# Mutating a nanobody against Fusobacterium precorrin-2 dehydrogenase

Target sequence: MANKFFPVSIDLNNKNVLIIGAGKIALRKTETLLNYNCNITVITKDILEEKFLELEKNNRIKIFKNQKFEEKFLENIFLVIAATDNEVLNKNISQLCMSKNVLVNNITSKDDMNVRFASIYEKDDIQIAISANANPKKAVEIKNKIKNIFEK

Starting nanobody: QVQLVESGGGLVQPGGSLRLSCAASGIDFSNNYMGWYRQAPGKQRELVARSYPASGPTYADSVKGRFTISRDNDKSTVYLQMNSLKPEDTAVYYCNIEYGDNDSGEIDESWGQGTQVTVSS

A model of the two together, with the target as the first chain:
Amino acid sequence: MANKFFPVSIDLNNKNVLIIGAGKIALRKTETLLNYNCNITVITKDILEEKFLELEKNNRIKIFKNQKFEEKFLENIFLVIAATDNEVLNKNISQLCMSKNVLVNNITSKDDMNVRFASIYEKDDIQIAISANANPKKAVEIKNKIKNIFEK
Amino acid sequence: QVQLVESGGGLVQPGGSLRLSCAASGIDFSNNYMGWYRQAPGKQRELVARSYPASGPTYADSVKGRFTISRDNDKSTVYLQMNSLKPEDTAVYYCNIEYGDNDSGEIDESWGQGTQVTVSS
């Protein structure tokens, strides 16, 4: 059948990114985005990963603690990451974003989103994006093979 | 298959220093979280230090200012420099790699076999 996700590069410079949740997967997404010049805001009821507090202290991110997601938080947001541990909540956030043509990634689904992240290998001025249909072990295996070819 | 091998443990007097090393194979370091955990007899395993690819490391409050985590991506090795050691630092120290990627919402991890650190007064 036809592929749903078309691989592209997007410009994140000065774009507003909203992350909903503060667990392990939310942190990994946040850490990846720190390599780009984007404005990261985290909304969460509870901070599960202490690293978020250090990132806030160092002015790398902005956090709204003890805060439920509300539709008003989508104002001027380029990309949303629905990253709570509640699958139903993530689906509802994702559907709302898509209905408003806001880019959204959903960490608890393979398909309830309009943006999927790729595994990234970078060396010098080369960037290689790898998508293995949300299979992290396969994506890591392929990235390691690519690394071995480039770095001998 | 990801393999982690710790070394550098041993017996040391209070106030002494040790440098732990963890060599990894079968995995790229550059985008993954590397960390050190420890487990004293009869206690739960606890985080000691964690190295992040895009930001600075984190430390347990009990080791801040005494321990330093660092990594060498070319050697696929993470280090823990432990200074001003105390008897309560006595534990088995485990290397951990947490790997996941932008492609999925899943995270996996691997552990070393551990290296014993004993601080004897």

The site on precorrin-2 dehydrogenase includes a helix bearing K24, R28, K29 and E31, the nearby K51, a strand and loops around S119 and A132, and a helix running through K143 and K147. All three of the nanobody's CDR loops reach this largely basic surface. Numbering is sequential along each chain, with no antibody scheme applied.

All structures and effects on binding are computed, and none has been tested experimentally. Mutations are always in the nanobody, and each mutant is compared with the current lead, initially the starting design.

## 1. G56->S and N102->Y

The backbone of G56 hydrogen-bonds to target K51, while N102 bonds to target K29 and T32 and rests against F117. The pair is predicted to be harmful. The mutant cannot be placed reliably on the target, so contacts offer no explanation.

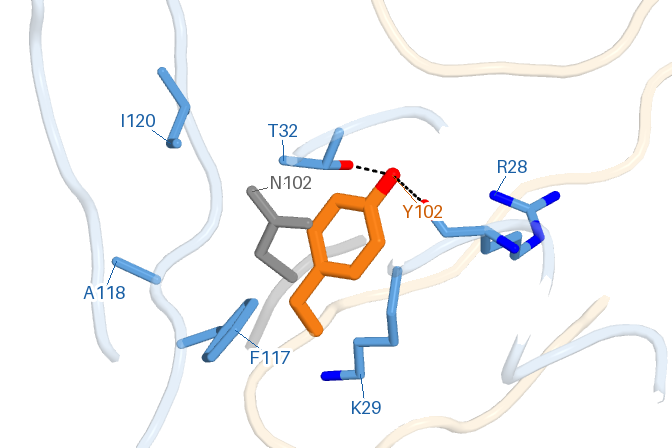
N102->Y near target K29, T32 and F117, with the old side chain gray, the new one orange and target residues blue. Each close-up shows one of several predicted models, with close polar atoms joined by dashes; a bond that most other predictions lack is treated as absent in the text.

## 2. Y33->R, G105->F and E106->I

Y33 lies against target L27, R28 and E31, hydrogen-bonding to the backbone of the first two. G105 and E106 only graze target I25 and its surroundings. A large loss is predicted, with no dependable binding geometry. An arginine beside target R28 could be repelled, but that is conjecture.

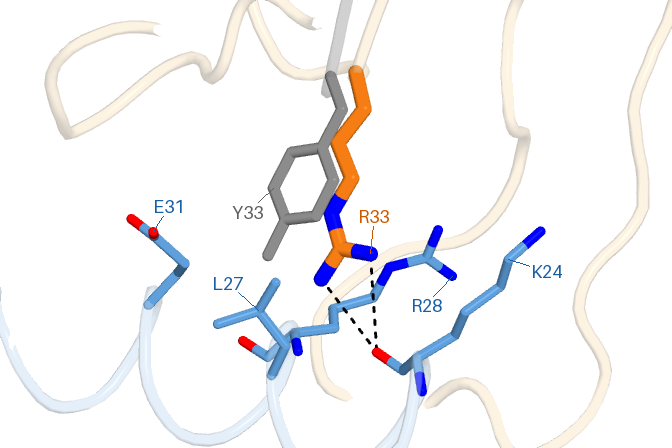
Y33->R beside target K24, L27, R28 and E31.

## 3. Y33->F and G105->W

Here Y33 loses only its hydroxyl, and the marginal G105 acquires a bulky ring. The combination is predicted to be highly advantageous and becomes the current lead. F33 keeps the contacts with target L27, R28 and E31 without the hydrogen bonds, suggesting that the ring matters more than the hydroxyl. W105 reaches target K110, and the nanobody's D28 gains a salt bridge to K143. Either mutation could be responsible.

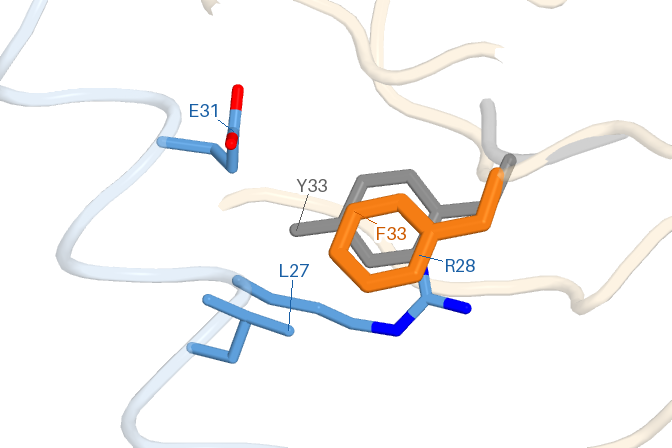
Y33->F against target L27, R28 and E31.

## 4. S30->M, F33->V and P53->Y

S30 brushes target K143, F33 covers L27, R28 and E31, and P53 touches E31. Together the mutations are predicted to be very damaging. V33 makes no lasting contact and M30 hardly any, although Y53 meets target E31 and T32. Valine is probably too short to replace the ring against the helix.

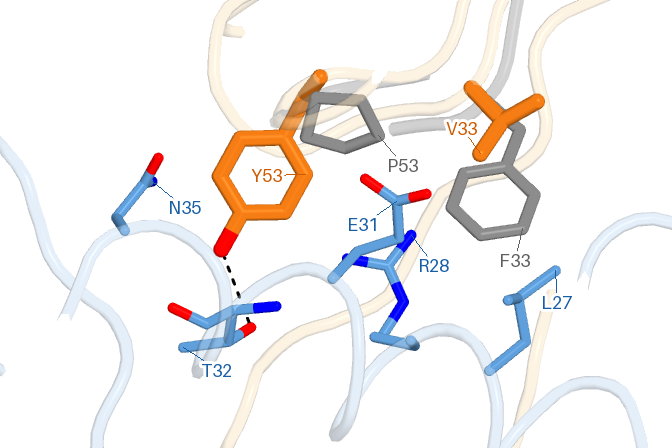
P53->Y and F33->V near target L27, R28, E31 and T32.

## 5. Y52->R, Y99->M and S104->P

Y52 spans target E31 and K51, whereas Y99 and S104 sit at the margins, near R28 and P136 respectively. The result is a large predicted loss. R52 forms a salt bridge with target E31 but leaves K51, and the nanobody's N31 loses its backbone bond to R28. The new charge pair may be a poor substitute for the ring, though proline could also distort CDR3.

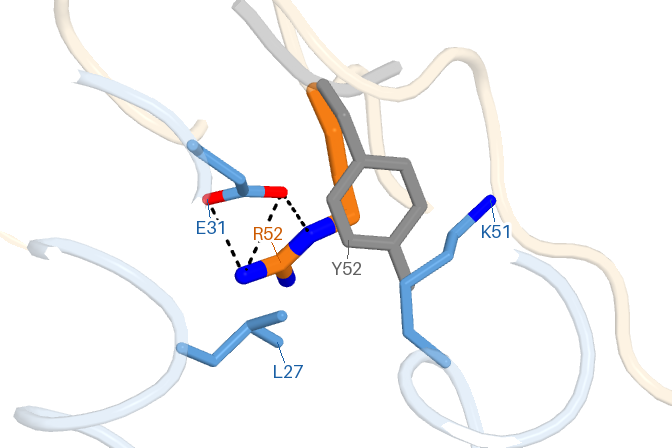
Y52->R among target L27, E31 and K51.

## 6. A54->G and W105->N

A54 touches target L34 and bonds through its backbone to E31; W105 leans on target K110. This mutant is predicted to be helpful and takes over as the current lead. G54 keeps the backbone bond, N105 hydrogen-bonds to the backbone of target I107, and the nanobody's T58 gains bonds to K51 and E54. Tryptophan thus appears dispensable, and a small polar group may suit this loop better.

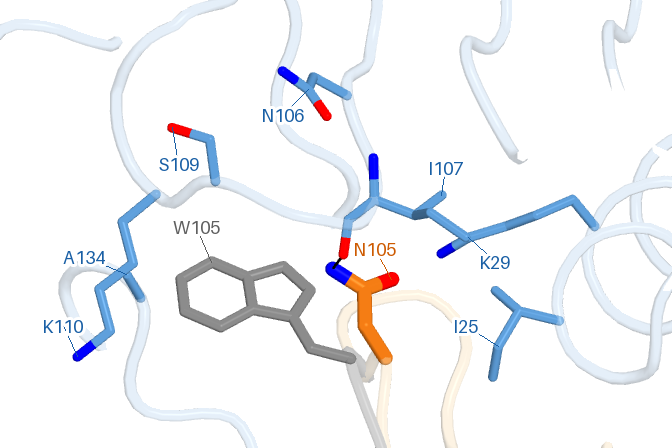
W105->N near target I107 and K110.

## 7. P53->I and S55->D

P53 contacts target E31, to which S55 hydrogen-bonds. The mutations are predicted to be harmless but no improvement, and are not kept. I53 adds backbone bonds to target E31 and N35. D55 forms salt bridges with target K51 and R60, yet also approaches the acidic E54. That repulsion, and the lost bridge from the nanobody's D74 to K123, may cancel the gains.

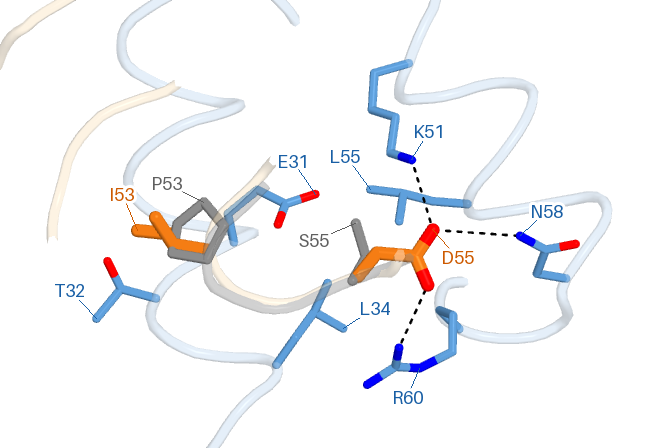
S55->D and P53->I near target E31, K51, L55 and R60.

## 8. G56->S and N102->Y on the current lead

The first pair returns in a changed background, where G56 bonds to target K51 and N102 contacts K29, F117 and the A118 backbone. A loss is again predicted. S56 preserves its backbone bond. Y102 lies against target K29, T32, L33 and F117 but gives up the A118 bond, and the nanobody's S104 leaves P136. The ring may displace CDR3, although its effect is not separated from that of S56.

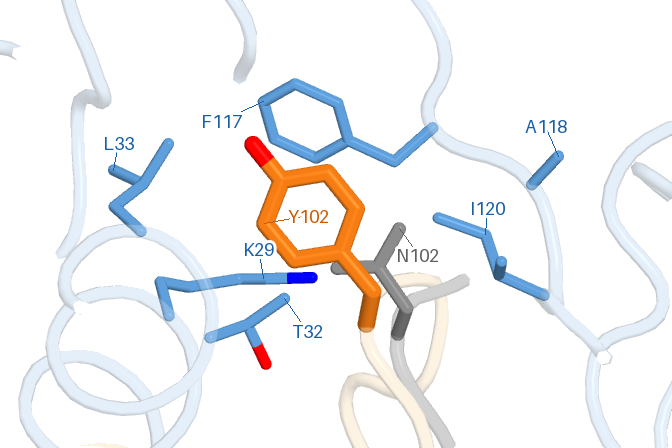
N102->Y among target K29, T32, L33 and F117.

## 9. N31->D, P53->F and N102->D

N31 hydrogen-bonds to target R28 and T32, P53 touches E31, and N102 sits by K29, F117 and A118. The mutant brings a predicted gain and becomes the current lead. D31 forms a salt bridge with target K143, while D102 forms one with K29 and bonds to T32. F53 covers target E31 and T32. Matching acids to lysines plausibly outweighs the lost bridge from the nanobody's E98 to R28, but no mutation can be credited alone.

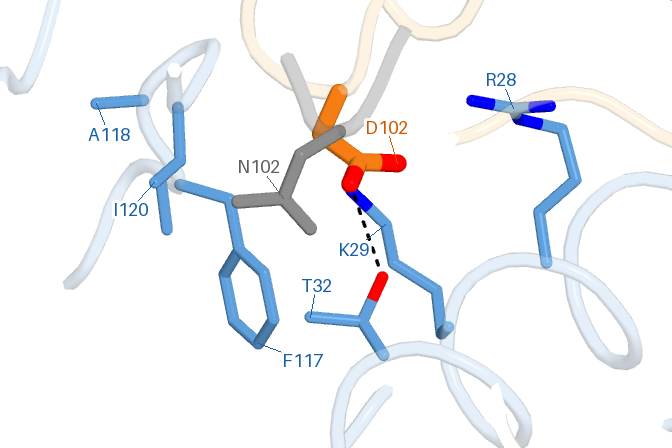
N102->D near target R28, K29 and T32.

## 10. Y52->L, D101->E and D103->K

Y52 rests on target E31 and K51, D101 bonds to S119, and D103 bonds to the backbone of A132, N133 and A134. These mutations are predicted to be severely harmful. L52 retains the tyrosine's neighbors, but E101 loses its hydrogen bond and K103 merely touches target A134. A short carboxylate can accept bonds from backbone amides as lysine cannot, which probably explains part of the loss.

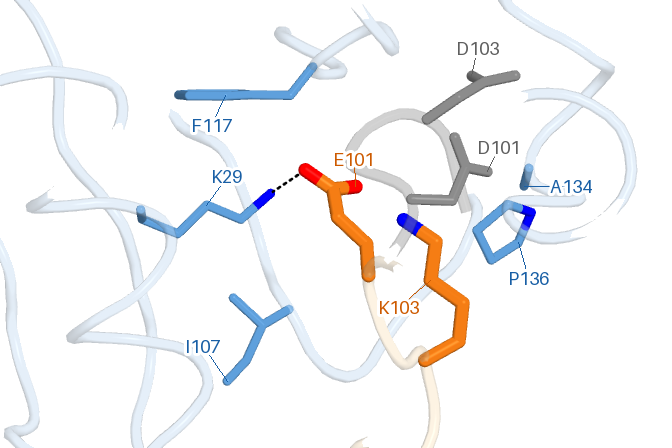
D103->K and D101->E near target A134 and P136, with the old nanobody laid onto the new pose.

## 11. D31->A and D102->Y

D31 and D102 form salt bridges with target K143 and K29 respectively. Replacing both is predicted to be very damaging. The nanobody shifts, leaving A31 almost out of contact and Y102 over by target S109, K110 and A134. Its D103 also loses bonds to the target loop. The acids likely help hold the binding orientation.

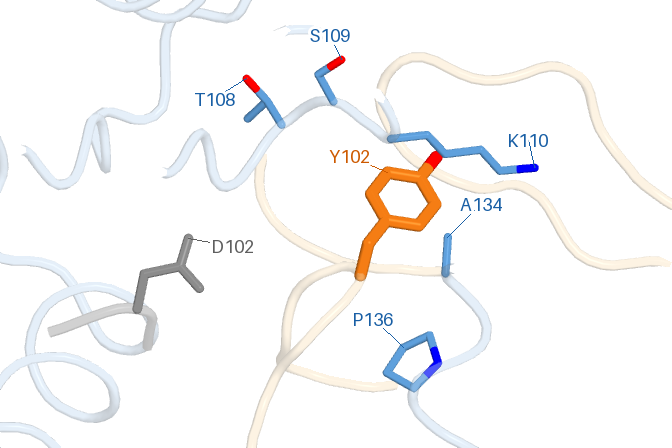
D102->Y near target S109, K110 and A134, with the old nanobody laid onto the new pose.

## 12. F53->K and E98->W

F53 lies over target E31 and T32, and E98 pairs with K24. The predicted loss is large. K53 bonds to target T32 but brings its positive charge close to R28, while W98 touches K24 and E49 without a salt bridge. Both mutations make the nanobody more positive, which probably suits this basic helix poorly.

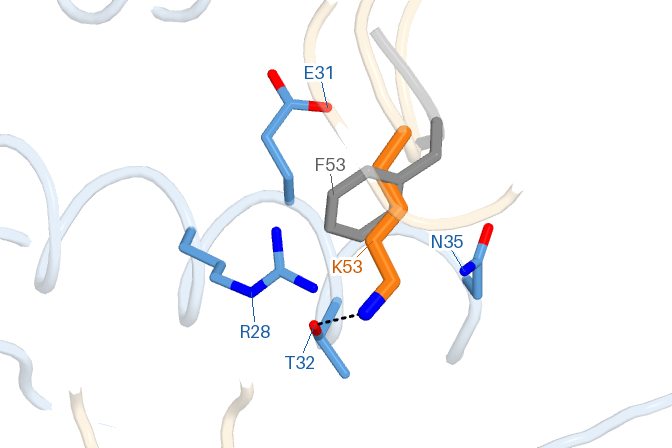
F53->K near target R28, E31 and T32.

## 13. F53->L and N105->S

F53 contacts target E31 and T32; N105 touches target I25 and I107 and hydrogen-bonds to K29. The smaller residues are predicted to be harmful. L53 keeps E31 but loses T32, and S105 keeps both isoleucines but loses the K29 bond. Shorter reach at either position could account for this.

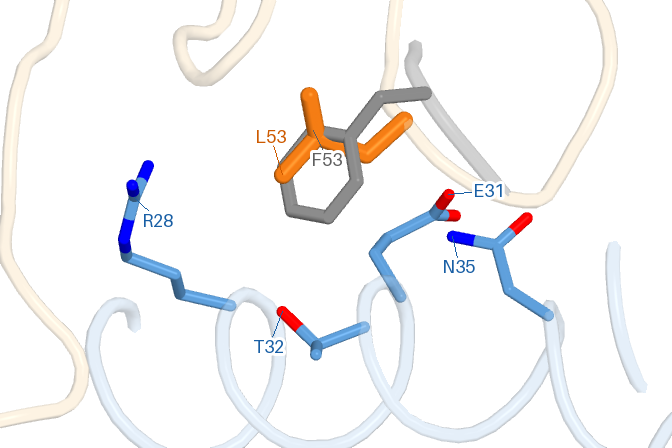
F53->L near target E31 and T32.

## 14. S55->R and D102->N

S55 hydrogen-bonds to target E31, and D102 engages K29 and T32. This pair is predicted to be strongly damaging, and no trustworthy complex emerges. Asparagine served at 102 in earlier leads, so the reversion alone may not explain the result. Arginine could be repelled by target K51 and R60, which paired with D55 in mutant 7.

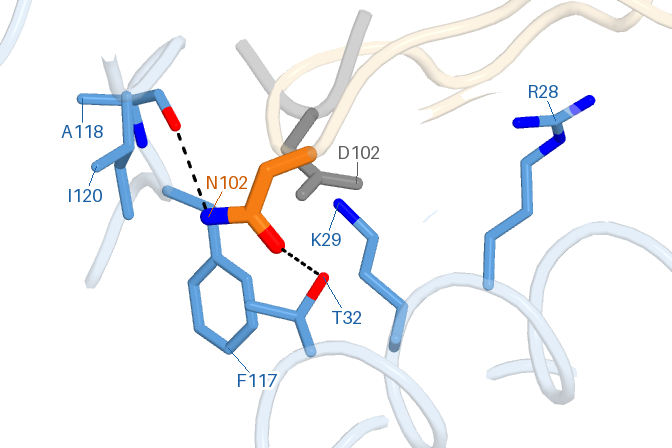
D102->N near target R28, K29 and T32.

## 15. Y52->D, F53->K and I107->L

Y52 and F53 flank target E31, and the nanobody's I107 rests on target K24 and I25. A large loss is predicted here. The mutant's placement is too uncertain to read contacts from, though exchanging both rings for charges may remove much of CDR2's contact surface.

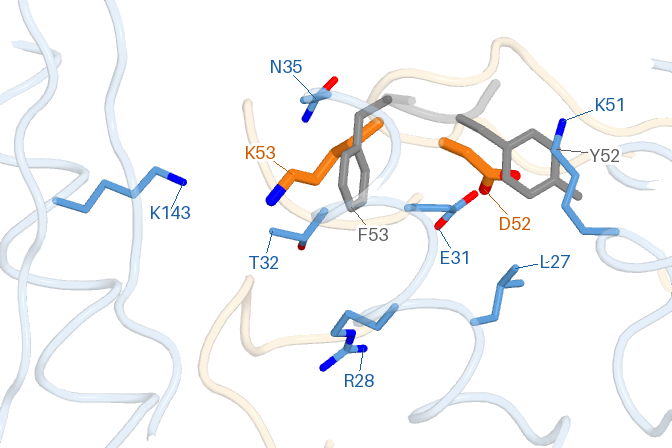
Y52->D and F53->K near target R28, E31, T32 and K51.

## 16. G26->Q and D28->Q

Both residues bond through their backbones to target N144, and D28 also touches K143 and K147. The mutations are predicted to be tolerated, with no real change, so the current lead stands. Q26 has no lasting contact, but Q28 makes a backbone bond to target K147. The nanobody's I27 and F29 settle against the same helix, perhaps compensating.

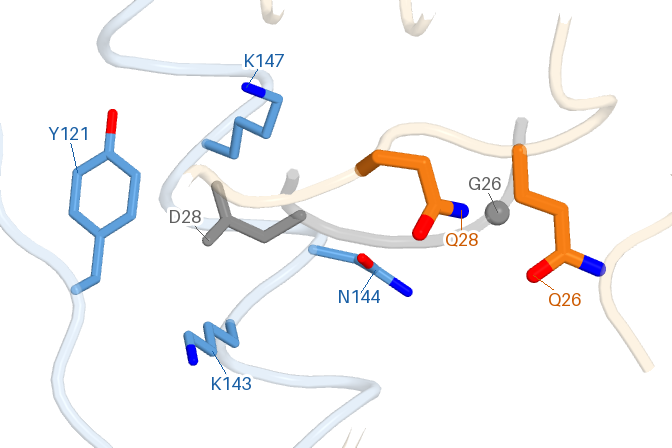
D28->Q and G26->Q near target K143, N144 and K147.

## The final design and what the target favors

Mutant 9 is the best design overall, with a confidently modeled interface and a large predicted gain over the start. It carries N31->D, Y33->F, P53->F, A54->G, N102->D and G105->N, the last by way of tryptophan.

Final nanobody: QVQLVESGGGLVQPGGSLRLSCAASGIDFSDNFMGWYRQAPGKQRELVARSYFGSGPTYADSVKGRFTISRDNDKSTVYLQMNSLKPEDTAVYYCNIEYGDDDSNEIDESWGQGTQVTVSS

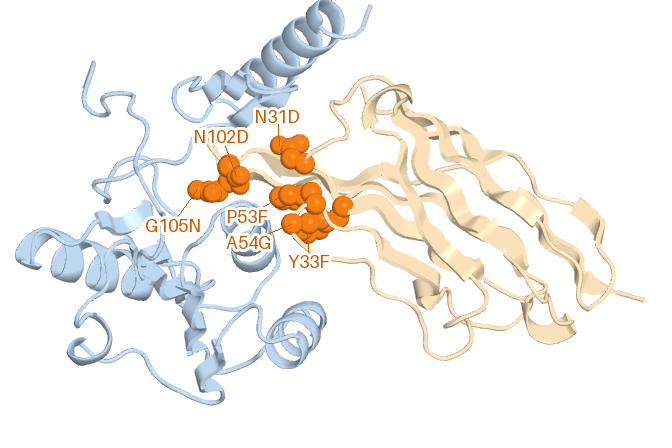
The final complex, with the target pale blue, the nanobody pale orange and side chains that differ from the start as orange spheres.

Because mutations always came in groups, preferences at single positions are inferences. The predictions favor aromatic rings at nanobody positions 33, 52 and 53, against the target helix from L27 to T32. They also favor acids at 31, 98 and 102, facing target K143, K24 and K29, and aspartates at 101 and 103 for hydrogen bonds to S119 and the A132 to A134 backbone.

Small residues appear to suit nanobody positions 54 to 56, and asparagine at 105 reaches target K29. Positions 26 and 28 seem permissive. The predictions argue against shrinking the rings, placing tyrosine at 102 and, most consistently, adding positive charge: every mutant that introduces lysine or arginine at this basic site shows a large predicted loss.